Client: The target is a DUF1273 domain-containing protein: MNLNFERTLCFTGHRPDKLYGYNYKTEGNRLLLLKLRSIIEMYITRRGVNTFVSGMALGIDIWSAQIILALKKKYPKIKLVCAIPCDEQWKKWRPEDIEVWHRVVEKADHVYYVSEEKYTPWCMNARNKWMVDNSNYVISVWDGEKTGGTYDCVKYAVKRNRSLMNLNPETLEKNVVKSID

The starting minibinder is: NKEEDKEISEIIDEIIFTLLRIILILQDIKEELEDDEENKEENAEIIEILRIIIDILFGIVSFLMFVHDELENR

Consultant: Every structure and outcome here is computed, and none reflects a measured affinity.

Client: Consider Ile23Trp, Leu24Val, Phe58Trp and Asn73Asp in the binder. The first three sit against the target's Leu34, while Asn73 only grazes the target. Do they raise, lower or preserve binding?

Consultant: They lower predicted binding sharply, leaving no reliable pose. Two bulky tryptophans may crowd the target's Leu34, though simultaneous mutations obscure the cause.

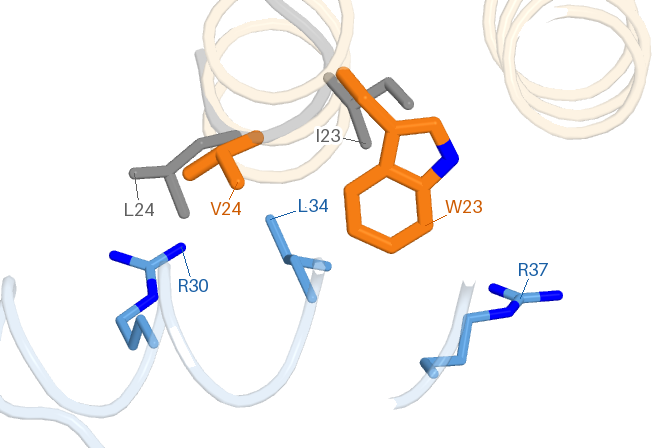
Leu24Val and Ile23Trp are overlaid on the reference pose near the target's Arg30, Leu34 and Arg37, with old side chains gray, new ones orange and target residues blue. Only one of the repeated predictions is pictured each time, with dashes for its possible hydrogen bonds; the discussion ignores those that don't recur across predictions.

Client: Binder Leu20 rests on the target's Leu34 and Lys35, Ser62 hydrogen-bonds to its Met42 backbone, and Met65 lies among its Lys35, Ser38, Ile39, Met42 and Lys174. Do Leu20Glu, Ser62Val and Met65Leu impair binding?

Consultant: Yes, predicted binding is badly impaired, with no dependable complex. Glutamate puts charge against a nonpolar patch and valine lacks serine's hydroxyl, so either could be responsible.

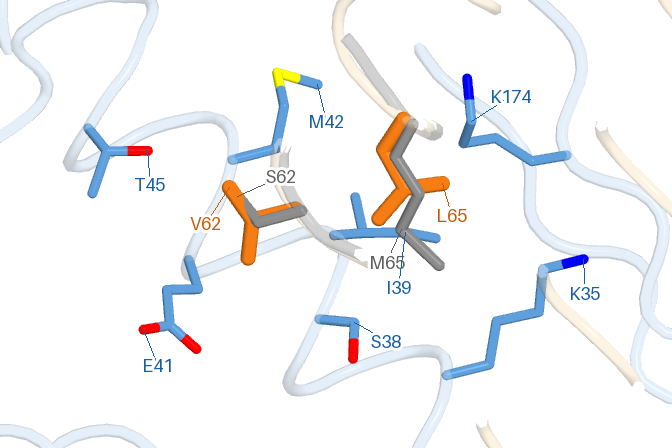
Met65Leu and Ser62Val are overlaid near the target's Ser38, Met42 and Lys174.

Client: What would you expect from Asp13Glu, Ser62Asp and Phe66Gln? Asp13 brushes the target's Lys35, Ser62 bonds to its backbone, and Phe66 covers its Met42 and Arg46.

Consultant: Expect much weaker binding, likely. No placement is trustworthy, but aspartate might repel the target's nearby Glu41, and glutamine gives up a broad nonpolar ring.

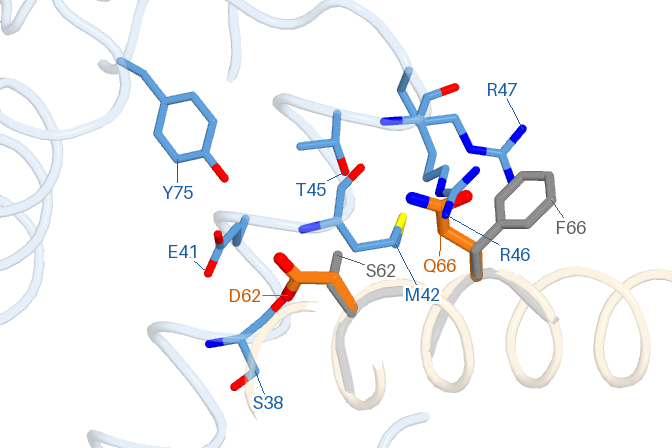
Ser62Asp and Phe66Gln are overlaid near the target's Glu41, Met42 and Arg46.

Client: Consider Phe58His, Met65Asp and Phe66Tyr. Phe58 leans on the target's Leu34 and Arg37, and the other two share its Met42. Which way does binding move?

Consultant: Far down in the prediction, without a settled pose. All three become more polar, but this candidate cannot show whether one mutation or the combination is at fault.

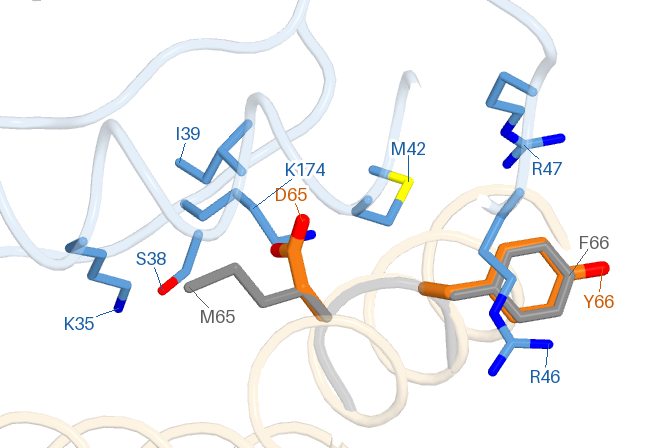
Met65Asp and Phe66Tyr are overlaid near the target's Lys35, Met42 and Arg46.

Client: Leu24 contacts the target's Arg30 and Leu34, Glu70 pairs with its Arg47, and Glu72 skims its Lys174. Do Leu24Met, Glu70Gln and Glu72Asp impair binding?

Consultant: Yes, severely, according to the prediction, and the pose is uncertain. Neutral glutamine cannot form the salt bridge, and flexible methionine may fit less snugly.

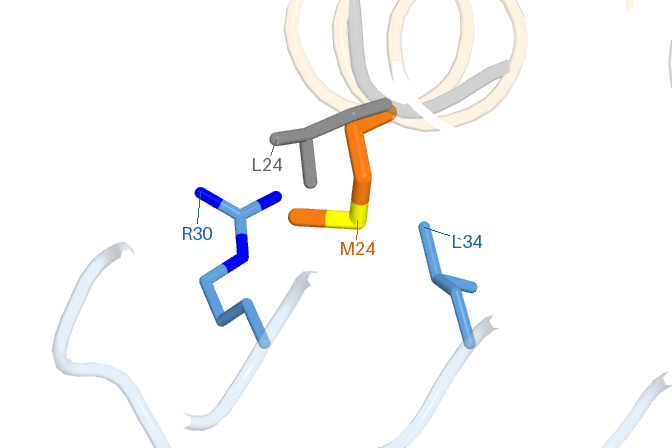
Leu24Met is overlaid beside the target's Arg30 and Leu34.

Client: What would you expect from Asp13Gly, Ile16Met, Phe58Ala and Glu72Ile? Only Phe58 makes substantial contact, with the target's Leu34 and Arg37.

Consultant: Expect far weaker binding, with no convincing complex. Alanine probably leaves a gap where the ring was, and glycine may loosen the binder's first helix.

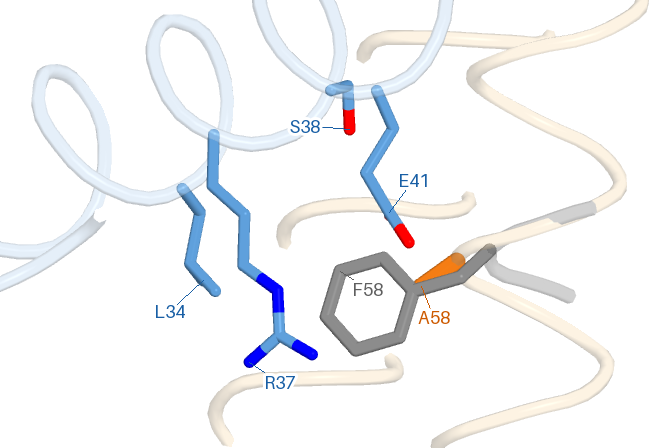
Phe58Ala is shown near the target's Leu34 and Arg37.

Client: Consider Ile16Val, Arg21Tyr, Ile23Val and Glu72Asp. Arg21 forms a salt bridge with the target's Glu27, Ile23 meets its Leu34, and the others make glancing contact. Does binding rise, fall or hold?

Consultant: It falls steeply in the prediction, with no clear pose. Losing the charge pair while shortening two nonpolar side chains plausibly weakens the first helix's hold.

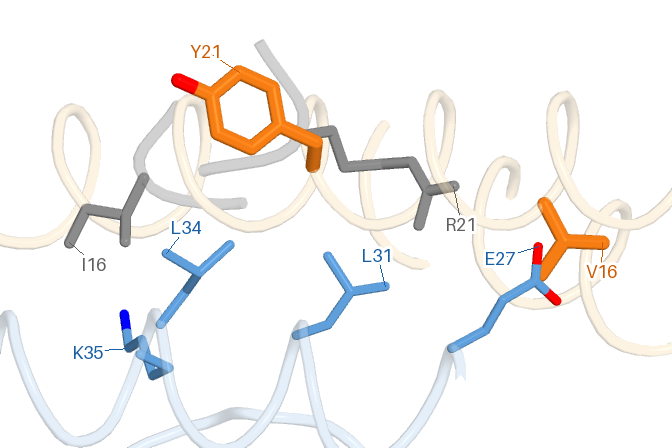
Arg21Tyr and Ile16Val are shown near the target's Glu27, Leu31 and Lys35.

Client: Met65 reaches the target's Ser38 and Ile39, Asp69 pairs with its Arg47, and Glu72 lies just off its Lys174. Do Met65Phe, Asp69Glu and Glu72Lys impair binding?

Consultant: Yes, predicted binding is impaired, though less drastically, and the placement is doubtful. A rigid ring may fit poorly at 65, and the new lysine could repel the target's Lys174.

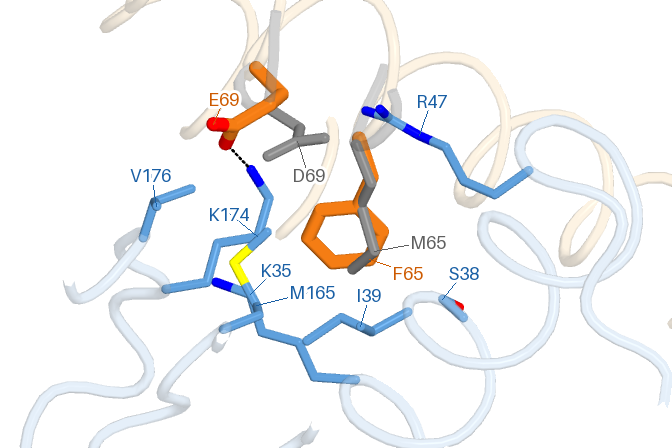
Met65Phe and Asp69Glu are shown near the target's Ile39, Arg47 and Lys174.

Client: What would you expect from Asp55Gln, Phe58Tyr and Val61Leu? Asp55 pairs with the target's Lys74, Phe58 lies on its Leu34 and Arg37, and Val61 barely reaches its Ser38.

Consultant: Expect a large loss of binding and no firm pose. Removing the salt bridge is one possible cause, and crowding by the two larger residues is another.

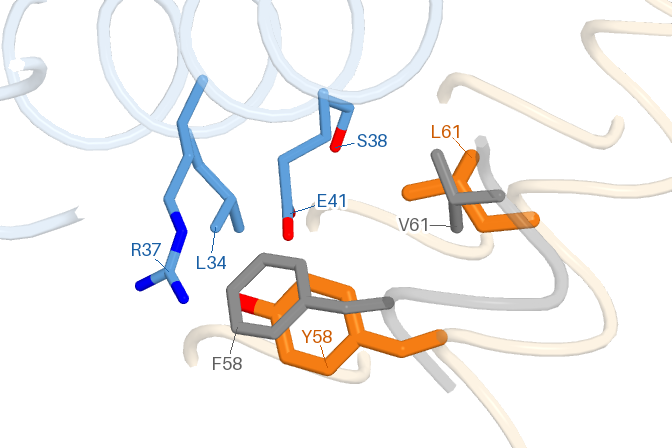
Phe58Tyr and Val61Leu are shown near the target's Leu34, Arg37 and Ser38.

Client: Consider Leu20Met, Lys40Glu and Asp69Met. Leu20 sits on the target's Leu34 and Lys35, Lys40 has no lasting contact, and Asp69 pairs with the target's Arg47. Is binding raised, lowered or preserved?

Consultant: Lowered, in the prediction, with no reliable complex. Methionine at 69 offers no charge to a basic patch, which may explain the loss.

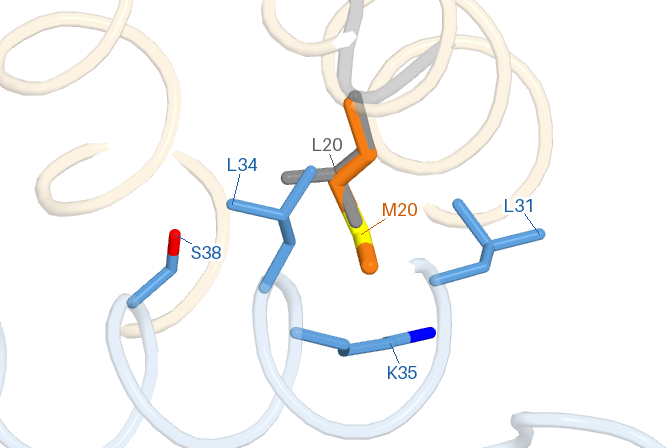
Leu20Met is overlaid near the target's Leu31, Leu34 and Lys35.

Client: Ile16 grazes the target's Lys35, Ile23 touches its Leu34, and Met65 and Phe66 flank its Met42. Do Ile16Leu, Ile23Val, Met65Gln and Phe66Leu impair binding?

Consultant: Yes, the predicted loss is large, and no pose is credible. Smaller side chains at 23 and 66 may cover the target less well. The starting design remains the reference.

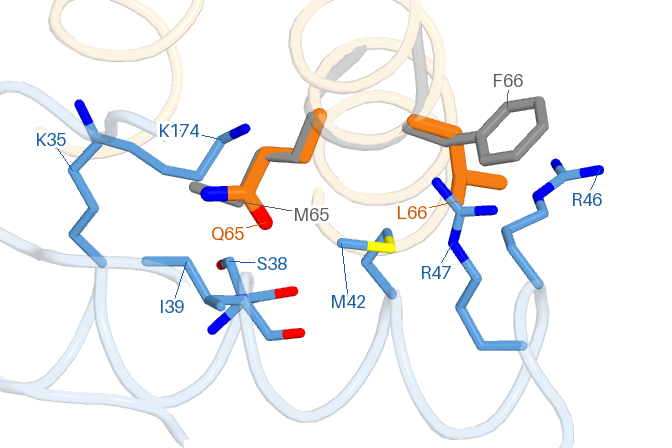
Met65Gln and Phe66Leu are overlaid near the target's Ser38, Met42 and Arg46.

Client: What would you expect from Lys6Glu, Asp13Phe, Phe17Ile and Leu24Ile? Lys6 makes no stable contact, Asp13 brushes the target's Lys35, Phe17 rests on its Leu172, and Leu24 on its Arg30 and Leu34.

Consultant: Expect much stronger binding, probably. Phe13 now lies against the target's Leu172 and Glu173, Ile17 keeps the Leu172 contact, and Ile24 adds the target's Leu31. Glu6 stays clear of the interface. Wider nonpolar coverage is the likely benefit, though no single mutation can be credited.

Elsewhere, binder Asp69 switches from the target's Arg47 to its Lys174, His68 loses a hydrogen bond to that lysine, and Phe66 leaves the target's Met42. This candidate becomes the reference, with all four mutations.

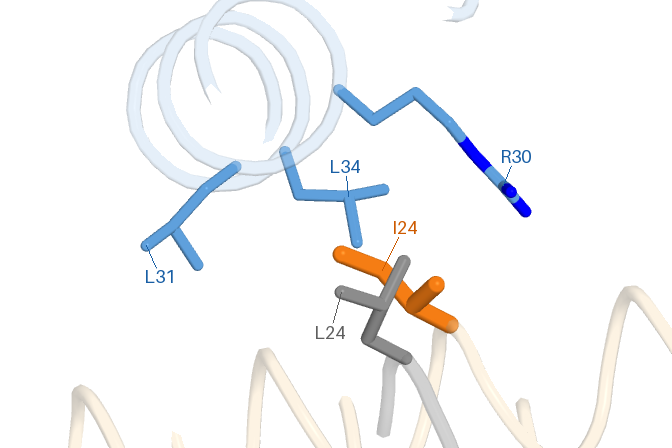
Leu24Ile is shown with the target's Arg30, Leu31 and Leu34.

Client: Consider Glu32Ala, His68Asn and Glu70Gly. None of these residues holds a consistent target contact in the reference. What happens to binding?

Consultant: Predicted binding drops greatly and the pose becomes uncertain. The contacts do not explain this, although glycine might fray the end of the second helix.

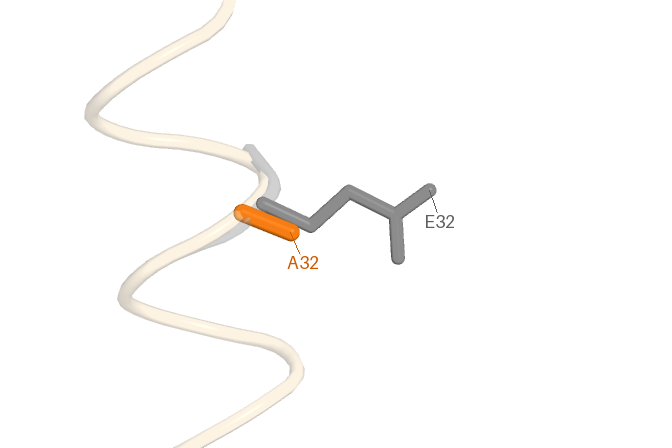
Glu32Ala is overlaid on the reference pose, with no target residue close enough to draw.

Client: Phe58 lies on the target's Leu34 and Arg37, Val61 skims its Ser38, and Met65 contacts its Ser38, Ile39 and Lys174. Do Phe58His, Val61Ile and Met65Asp impair binding?

Consultant: No, predicted binding improves greatly. His58 hydrogen-bonds to the target's Arg37, and Ile61 settles against its Ser38. Asp65 forms a salt bridge with the target's Lys35 and hydrogen bonds with its Ser38 and, through backbone, Lys174. A short acid seems well suited between two lysines.

Binder Ile16 also gains packing on the target's Lys35, Gln27 a hydrogen bond to its Arg30, and Ser62 one to its Ser38 backbone, while Asp69 lets go of its Lys174. This is the new reference.

Phe58His and Met65Asp also appear in the earlier candidate with Phe66Tyr, so context evidently matters. The difference could lie in keeping Phe66, adding Ile61 or the reworked first helix.

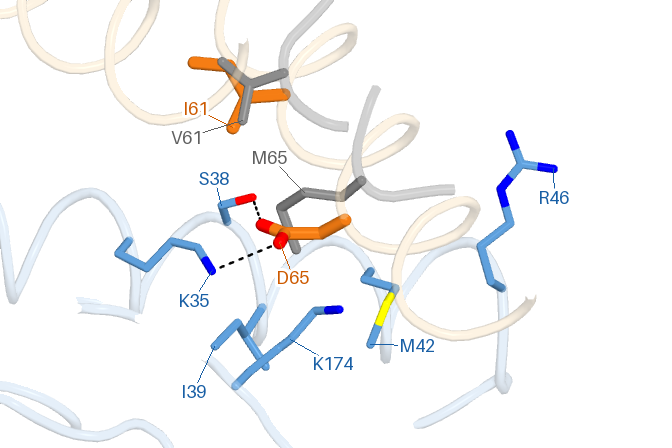
Met65Asp and Val61Ile are shown near the target's Lys35, Ser38 and Lys174.

Client: What would you expect from Ser62Arg, Phe63Glu, Phe66Arg and Asp69Glu? Ser62 bonds to the target's backbone, both rings lean on its Arg46, and Asp69 again pairs with its Arg47.

Consultant: Expect far weaker binding, with no dependable pose. Arginine is probably too large at 62, and at 66 it would face the target's own arginines.

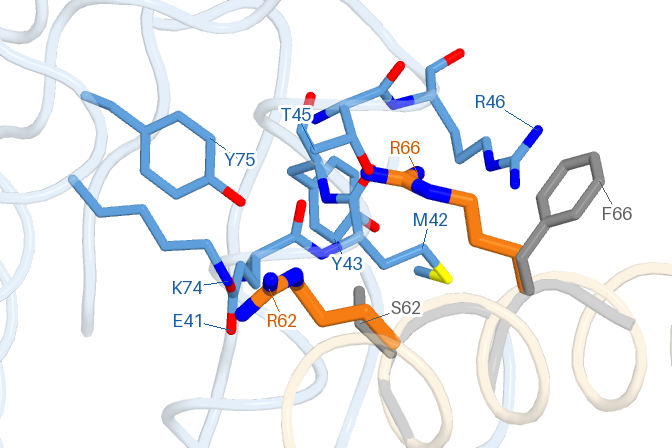
Ser62Arg and Phe66Arg are overlaid near the target's Glu41, Met42 and Arg46.

Client: Consider Phe13Asp, Leu20Met, Ile24Leu and Asp65Glu. Phe13 covers the target's Leu172 and Glu173, Leu20 and Ile24 share its Leu34, and Asp65 pairs with its Lys35. Does binding strengthen, weaken or hold?

Consultant: It weakens markedly in the prediction, leaving no clear placement. Two mutations restore starting residues, presumably giving up nonpolar coverage, and glutamate may be too long for aspartate's bonds.

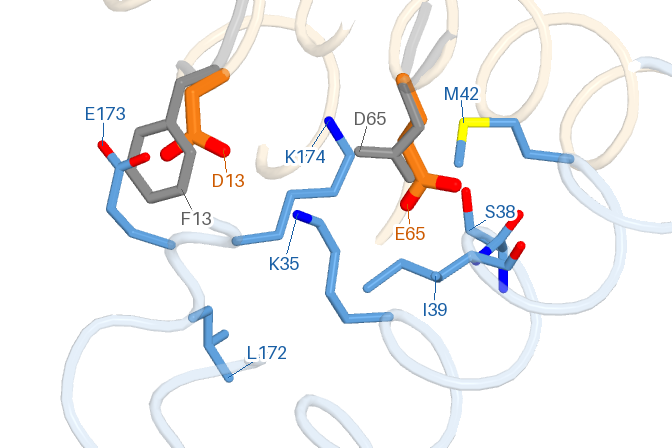
Asp65Glu and Phe13Asp are overlaid near the target's Lys35, Leu172 and Lys174.

Client: Ile24 and Gln27 meet the target's Arg30, Asp65 its Lys35, and Phe66 its Met42, Arg46 and Arg47. Do Ile24Ser, Gln27Asn, Asp65Tyr and Phe66Met impair binding?

Consultant: Yes, heavily, in the prediction, and no complex is convincing. Serine likely leaves the target's leucines uncovered, while tyrosine replaces a compact charge with bulk.

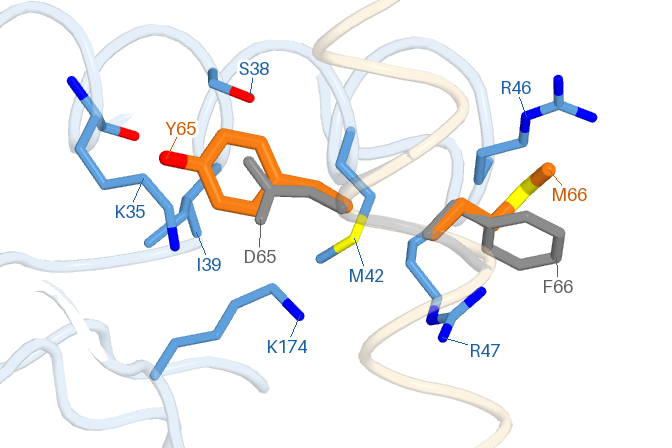
Asp65Tyr and Phe66Met are overlaid near the target's Lys35, Met42 and Arg46.

Client: What would you expect from Ile24Leu, Ser62Asp and Asp65Gln? Ile24 touches the target's Arg30, Leu31 and Leu34, Ser62 lies against its Glu41, and Asp65 sits between its Lys35 and Lys174.

Consultant: Expect much weaker binding, likely, without a trustworthy pose. Negative charge leaves a site between lysines and appears beside a glutamate, probably a poor trade at both positions.

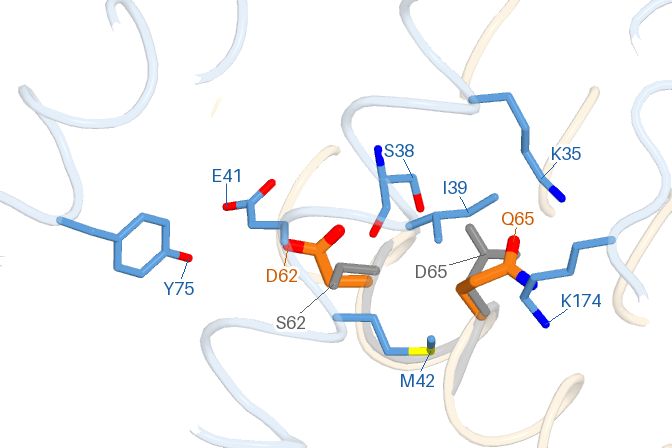
Asp65Gln and Ser62Asp are overlaid near the target's Lys35, Glu41 and Lys174.

Client: Which design is best overall?

Consultant: The reference carrying Lys6Glu, Asp13Phe, Phe17Ile, Leu24Ile, Phe58His, Val61Ile and Met65Asp. Its interface is confidently modelled, and its predicted binding far exceeds that of the start.

Its sequence is: NKEEDEEISEIIFEIIITLLRIIIILQDIKEELEDDEENKEENAEIIEILRIIIDILHGIISFLDFVHDELENR

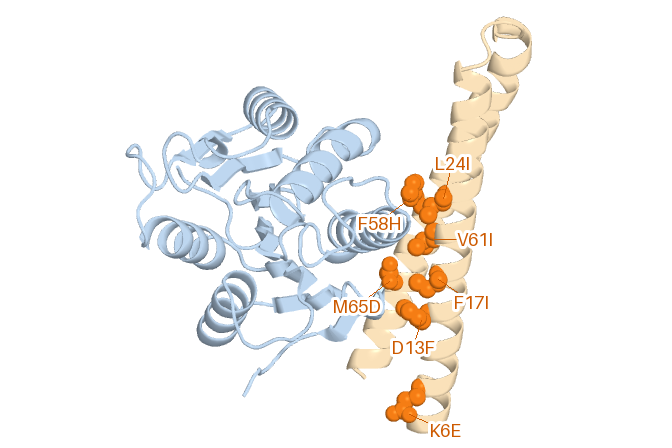
The whole final complex shows the target in pale blue, the binder in pale orange and the side chains that differ from the start as orange spheres.

Client: What does this target want from a binder?

Consultant: On the first helix, the predictions favor nonpolar side chains: Phe13 and Ile17 over the target's Leu172, and Ile16, Leu20, Ile23 and Ile24 along its Leu31, Leu34 and Lys35. Beside them, binder Arg21 pairs with the target's Glu27, and Gln27 and Asp28 engage its Arg30.

On the second helix, they favor His58 at the target's Arg37, Ile61 at its Ser38, a small hydroxyl at 62 for its backbone, and phenylalanines at 63 and 66 against its Arg46. Acids at 55, 65, 69 and 70 meet the target's Lys74, Lys35 and Arg47, and His68 regains its bond to the target's Lys174.

The predictions argue against enlarging Ser62, replacing Phe66 or Leu20, shrinking residue 24, lengthening or neutralizing Asp65, and putting glycine in the helices. Every candidate combines several mutations, so these preferences are inferences from groups of changes.